Antibody replacements at the surface of Hypoxic response protein 1

The binder, an antibody Fv, covers a patch of helices, loops and short strands on Hypoxic response protein 1, where acidic and basic side chains lie among hydrophobic ones. Nothing here is measured in a laboratory: both the structures and the outcomes are computed.

Target sequence: MSAVREFMTTNAQCIEEDKTLQEAARLMRDMDCGSLPICGHDGKLTGFITDRDIVVKCLAEGKDAREVRASELATGKPYWVDADANVDEAVTMMEEHQVRRLPVISDHKLVGIISQGDIARNHYAEQRLGEMVEHISAKEHMSH

Starting design: VH: QVQLVQSGAEVKKPGESVKVSCKASGYTFTSYNMHWVRQAPGQGLEWMGWILPLSDYTQYNEKFKGRVTITADKSTSTAYMELSSLRSEDTAVYYCARQANALDYWGQGTTVTVSS VL: DIQMTQSPSSLSASVGDRVTITCKASQNIGKYLAWYQQKPGKAPKLLISSASKLQSGVPSRFSGSGSGTDFTLTISSLQPEDFATYFCQQGEGTKWTFGQGTKVEIK

Binder residues are marked HC (heavy chain) or LC (light chain), and unmarked residues belong to the target. Numbering is sequential along each chain. At the start, the HC loops cover Thr10, Gln13, Glu16, Val111 and the helical stretch from Glu23 to Met31, while the LC reaches Met8, Asp32, Asp118 and Arg121. Each mutant is built on the current lead, the best design so far.

1. In terms of predicted binding, HC L54Q is a large step backward from the current lead, here the starting design. HC Leu54, in CDR-H2, rests against Cys14, Glu16, Cys39 and Gly43, whereas the mutant cannot be placed reliably on the target. A polar amide probably makes a poor substitute for leucine against this partly nonpolar patch.

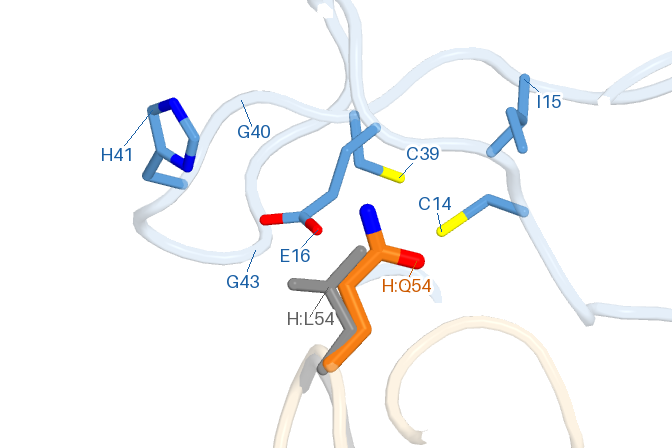
HC L54Q overlaid on the earlier pose near target Cys14, Glu16 and Cys39, with the old side chain gray, the new one orange and target residues blue. Dashes in these pictures mark polar contacts in a single prediction; the text goes by what most predictions agree on, which may be fewer bonds.

2. When HC Q99E and LC Y32N are introduced, predicted binding declines sharply. HC Gln99, in CDR-H3, hydrogen-bonds to Thr10 and, through its backbone, to Gln13. LC Tyr32, in CDR-L1, hydrogen-bonds to Asp118 and lies against Arg121. No dependable pose remains, and either the added charge or the lost ring could be responsible.

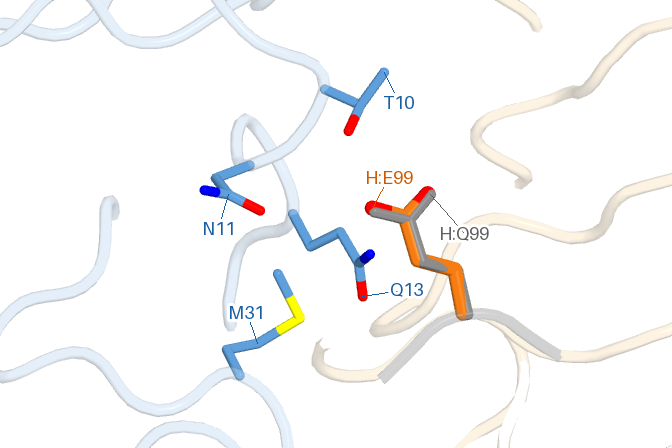
HC Q99E overlaid on the earlier pose beside target Thr10, Asn11 and Gln13.

3. LC G91I likely disfavors complex formation, and strongly. LC Gly91, in CDR-L3, only grazes Thr10, so lost contacts do not explain why the mutant's pose becomes uncertain. A branched side chain may crowd the loop or restrict its backbone.

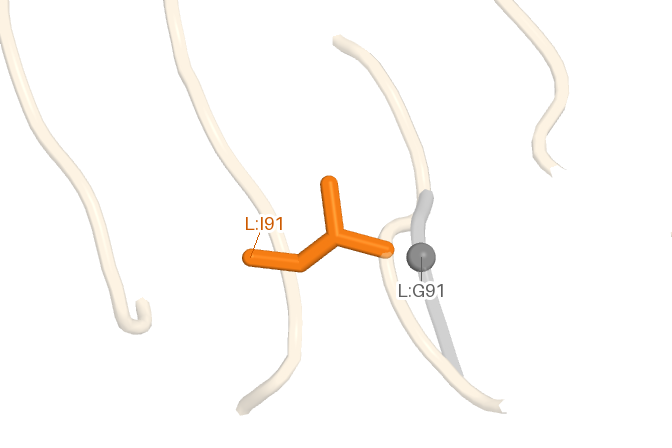
LC G91I overlaid on the earlier pose, with no target residue near enough to draw.

4. When LC K53Q is introduced, the modelled complex is much weaker. LC Lys53, in CDR-L2, forms a salt bridge with Asp32, and the glutamine mutant has no trustworthy pose. Glutamine is polar but neutral, which suggests that the positive charge matters here.

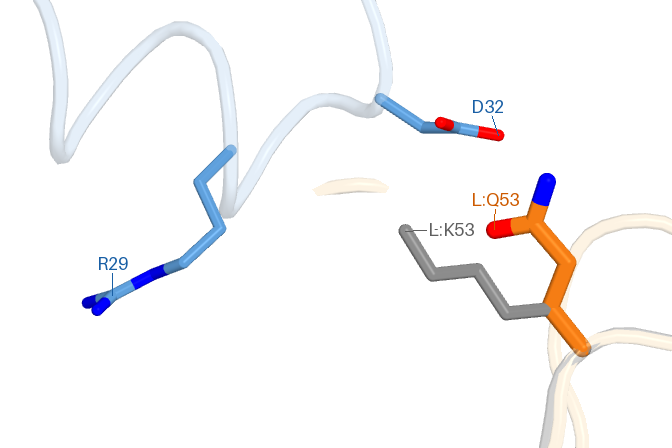
LC K53Q overlaid on the earlier pose near target Arg29 and Asp32.

5. Against the target, the mutant with HC Y57F and LC S50T is predicted to perform far worse than the current lead. HC Tyr57, in CDR-H2, leans on Val111, and LC Ser50, in CDR-L2, brushes Asp32. Removing a hydroxyl and adding a methyl seem modest, yet the pose becomes unreliable, for reasons these contacts leave unclear.

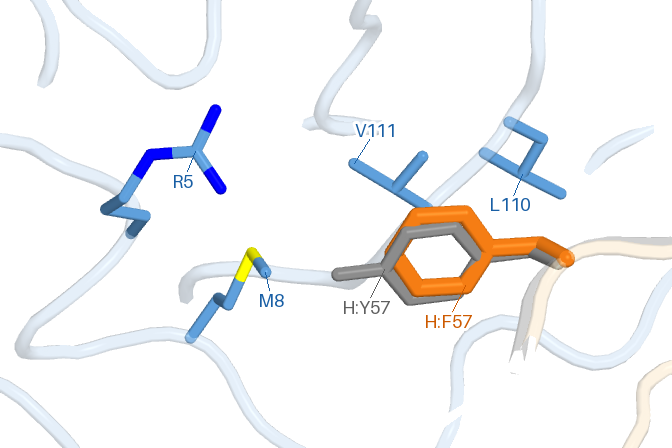
HC Y57F overlaid on the earlier pose near target Arg5, Met8 and Val111.

6. Summary for HC A100R with LC Y32S: a large predicted setback. HC Ala100, in CDR-H3, sits against Asp30, and LC Tyr32 against Asp118 and Arg121. The mutant has no convincing placement. Arginine may be too bulky despite its complementary charge, or serine too small to replace the ring.

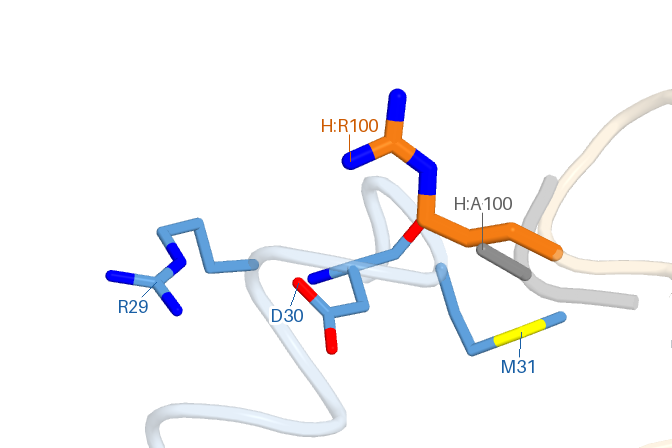
HC A100R beside target Arg29, Asp30 and Met31.

7. In terms of predicted binding, LC G93R is an improvement over the current lead. LC Gly93, in CDR-L3, merely skims Met8, Thr9 and Thr10, whereas arginine hydrogen-bonds to Asn122. Its length and hydrogen-bond donors plausibly recruit a partner beyond glycine's reach. This mutant becomes the current lead.

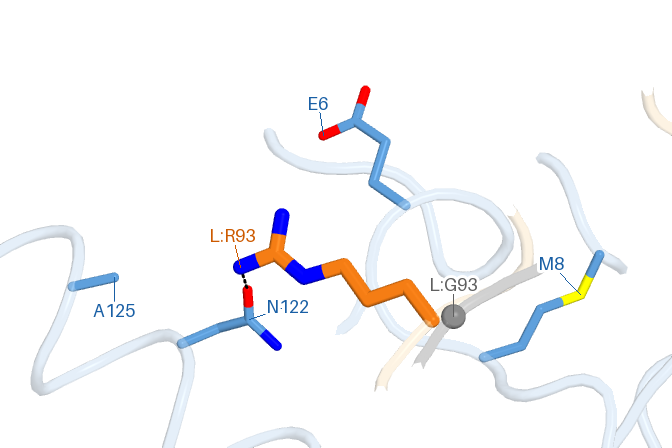
LC G93R near target Glu6, Met8 and Asn122.

8. When HC L52I and LC E92D are introduced, predicted binding improves. In CDR-H2, HC Leu52 has only slight contact with Gln13, while isoleucine settles against hydrophobic Val111. In CDR-L3, LC Asp92 keeps glutamate's salt bridge to Arg121 and its unfavorable proximity to Asp118. Hydrogen bonds appear from HC Asn33 to the Ala12 backbone and from the LC Asn28 backbone to Arg121, although HC Ser31 and HC Leu54 lose hold of Cys14. Neither replacement can be credited alone, and both carry forward.

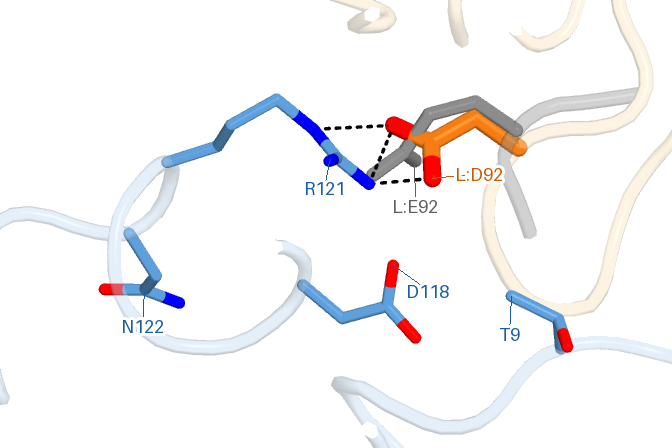
LC E92D near target Asp118, Arg121 and Asn122.

9. LC D92L likely leaves complex formation about unchanged. Leucine makes only glancing contacts, giving up the Arg121 salt bridge, and the recently gained hydrogen bonds of HC Asn33 and LC Asn28 disappear. It also removes a negative charge near Asp118, so relief from repulsion may offset the losses. The current lead keeps LC Asp92.

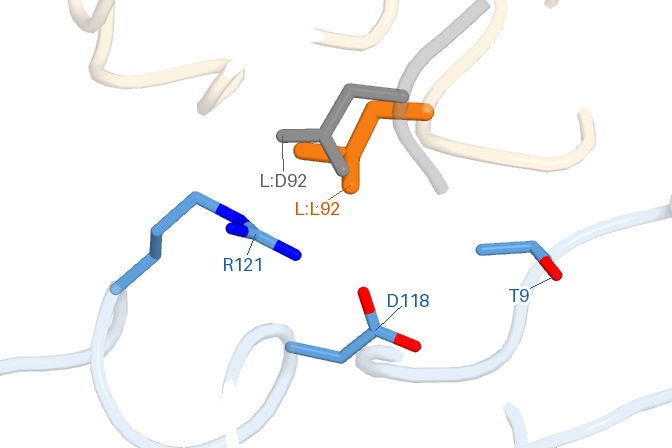
LC D92L near target Thr9, Asp118 and Arg121.

10. When HC Y32I and LC N28Q are introduced, the modelled complex is much weaker. HC Tyr32, in CDR-H1, lies against Leu27 and Asp30 and hydrogen-bonds to the latter, while isoleucine retains only Leu27. In CDR-L1, glutamine loses the backbone hydrogen bond and close packing of LC Asn28 with Arg121. HC Asn101 also shifts its hydrogen bond from Asp30 to Met31. Both sites lose contacts, so both may contribute.

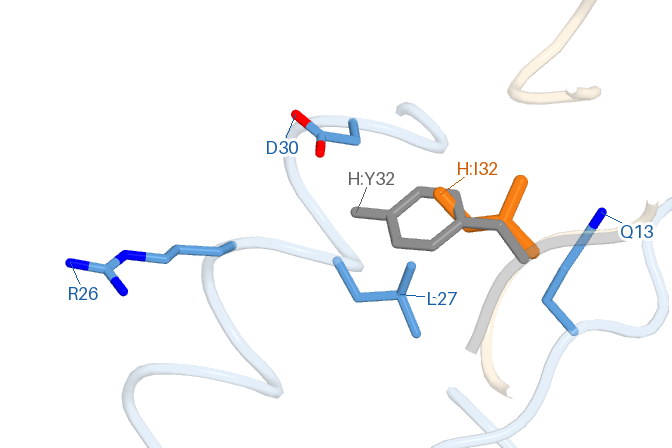
HC Y32I near target Arg26, Leu27 and Asp30.

11. Against the target, the mutant with LC N28L and LC R93I is predicted to perform far worse than the current lead, and its pose is uncertain. LC Asn28 engages Arg121, while LC Arg93 now only skirts Asn122 and the stretch from Glu6 to Thr10. Hydrophobic side chains may suit these largely polar surroundings poorly, but the two effects cannot be separated.

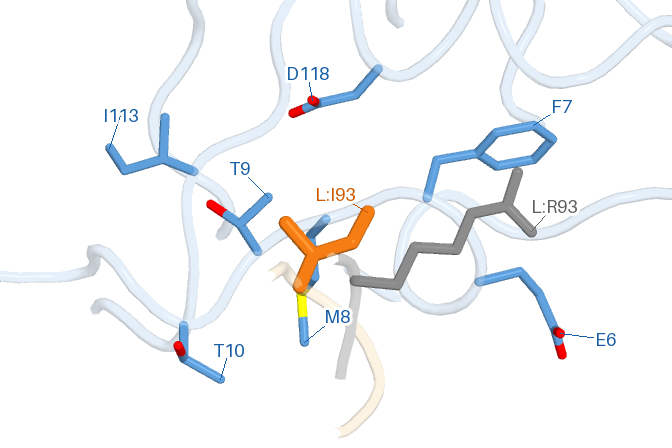
LC R93I overlaid on the earlier pose near target Glu6, Met8 and Thr10.

12. Summary for HC Y32V with HC L54R: a major predicted setback, without a reliable pose. Valine lacks the ring and hydroxyl that meet Leu27 and Asp30. Arginine replaces a leucine now resting on Glu16, His41 and Gly43. The nearby acid might seem inviting, but the result is consistent with the earlier glutamine mutant, though either replacement could cause it.

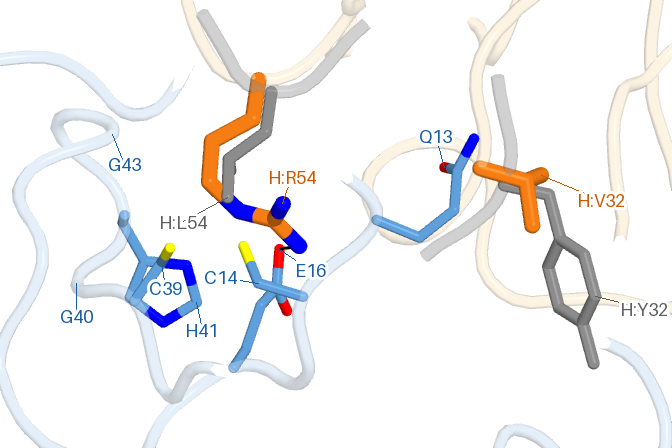
HC L54R and HC Y32V, with target residues including Gln13, Glu16, Cys39 and His41.

13. In terms of predicted binding, HC T28S with LC R93G is a long step backward from the current lead. HC Thr28, in CDR-H1, lightly touches Glu16, Lys19 and Glu23, and LC Arg93 has similarly faint contacts, so neither readily explains the loss of a credible pose. Restoring glycine does undo an earlier gain, but serine may contribute too.

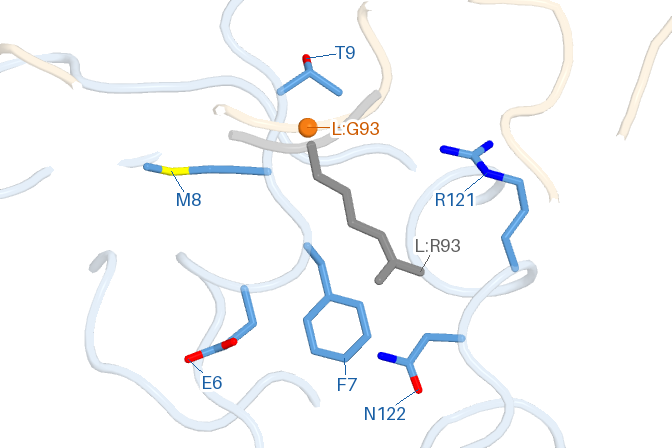
LC R93G overlaid on the earlier pose near target Glu6, Met8 and Asn122.

14. When HC N101L and LC K31W are introduced, predicted binding improves. In CDR-H3, leucine loses the backbone hydrogen bond of HC Asn101 to Asp30 but stays against Met31, a natural hydrophobic partner. LC position 31, in CDR-L1, has no persistent target contact before or after. HC Thr30 gains packing on Glu16 and HC Ser31 regains the Cys14 backbone, while HC Asn33 releases Ala12. The gain belongs to the pair, and both replacements join the current lead.

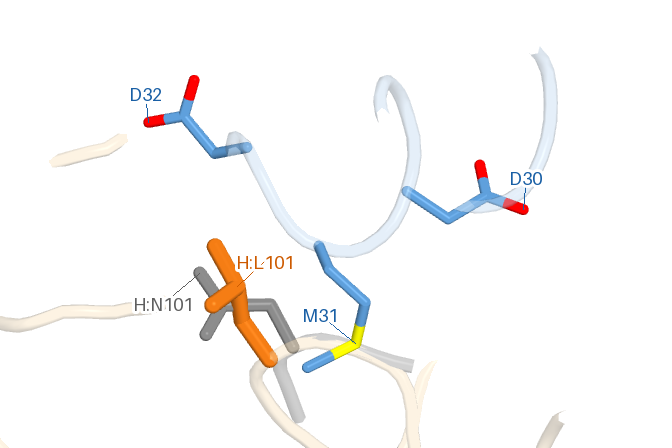
HC N101L beside target Asp30, Met31 and Asp32.

15. HC Y32F with HC R98K likely disfavors complex formation. Phenylalanine keeps Leu27 and Asp30 contact and adds Met31, but cannot hydrogen-bond to Asp30. In CDR-H3, lysine fails to maintain the salt bridge from HC Arg98 to that same aspartate, and HC Thr28 loses Lys19 and Glu23. Depriving Asp30 of these polar partners plausibly explains the decline.

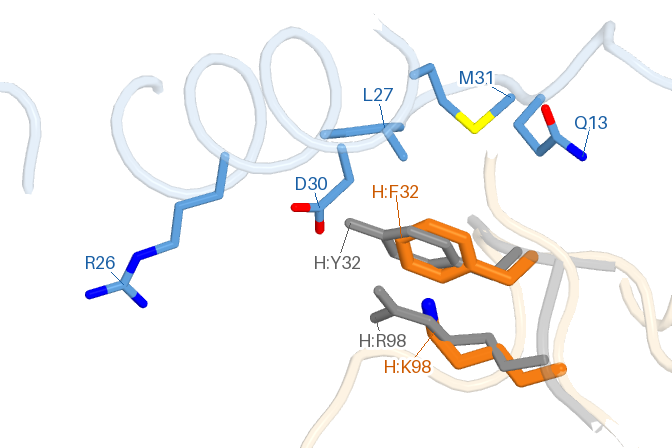
HC Y32F and HC R98K near target Leu27, Asp30 and Met31.

16. When LC G30D and LC R93Y are introduced, the modelled complex is much weaker, with no settled pose. LC Gly30, in CDR-L1, just grazes Arg121, while LC Arg93 now hydrogen-bonds to Asn122 and the Glu6 backbone. Tyrosine may be unable to span those partners, or aspartate may disturb its loop.

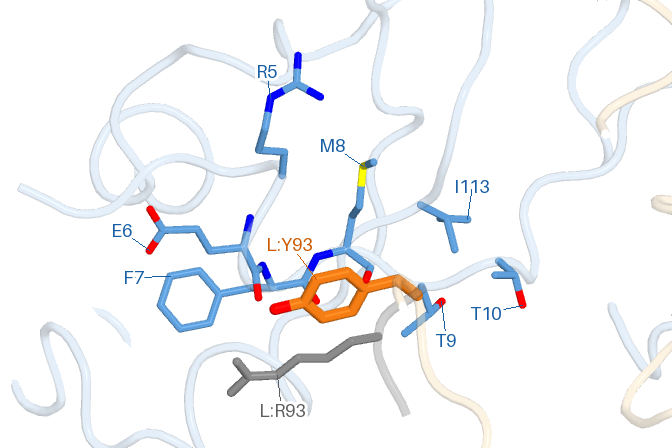
LC R93Y overlaid on the earlier pose near target Arg5, Glu6 and Met8.

17. Against the target, the HC Y32S mutant is predicted to perform far worse than the current lead. Serine loses tyrosine's contacts with Leu27 and Asp30 and only brushes Gln13. This lone replacement suggests that a hydroxyl is insufficient without the ring that positions it and supplies packing.

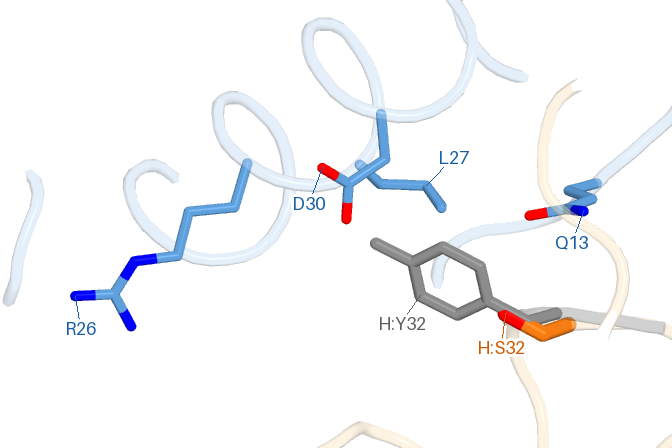
HC Y32S near target Gln13, Leu27 and Asp30.

The best design overall is mutant 14, carrying HC L52I and N101L with LC K31W, E92D and G93R. It has a confidently modelled interface and is predicted to bind far better than the starting design.

Final design: VH: QVQLVQSGAEVKKPGESVKVSCKASGYTFTSYNMHWVRQAPGQGLEWMGWIIPLSDYTQYNEKFKGRVTITADKSTSTAYMELSSLRSEDTAVYYCARQALALDYWGQGTTVTVSS VL: DIQMTQSPSSLSASVGDRVTITCKASQNIGWYLAWYQQKPGKAPKLLISSASKLQSGVPSRFSGSGSGTDFTLTISSLQPEDFATYFCQQGDRTKWTFGQGTKVEIK

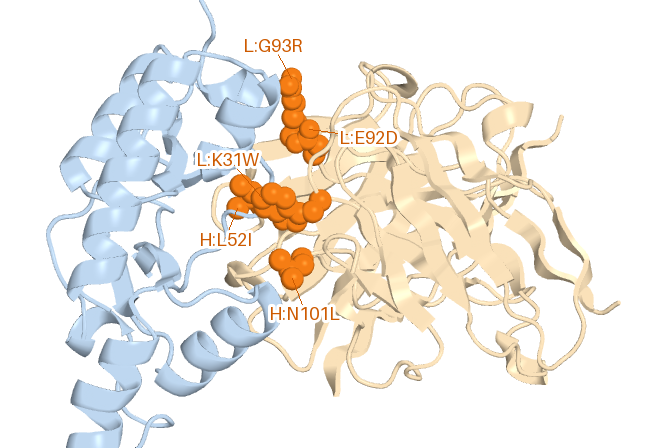
The whole final complex, with the target pale blue, the binder pale orange and side chains that differ from the start as orange spheres.

For this target, the predictions favor tyrosine at HC 32 against Leu27 and Asp30, leucine at HC 54 by Cys39 and Gly43, a positive charge at LC 53 for Asp32, and arginine at LC 93 reaching Asn122. Evidence from paired replacements is less direct, but supports keeping HC Arg98 for Asp30, HC Gln99 for Thr10 and LC Tyr32 for Asp118 and Arg121, with hydrophobic side chains at HC 52 and HC 101 facing Val111 and Met31. LC 92 tolerates either aspartate or leucine. The predictions argue against shrinking HC Tyr32, making HC 54 polar, neutralizing LC 53 or adding bulk at LC Gly91.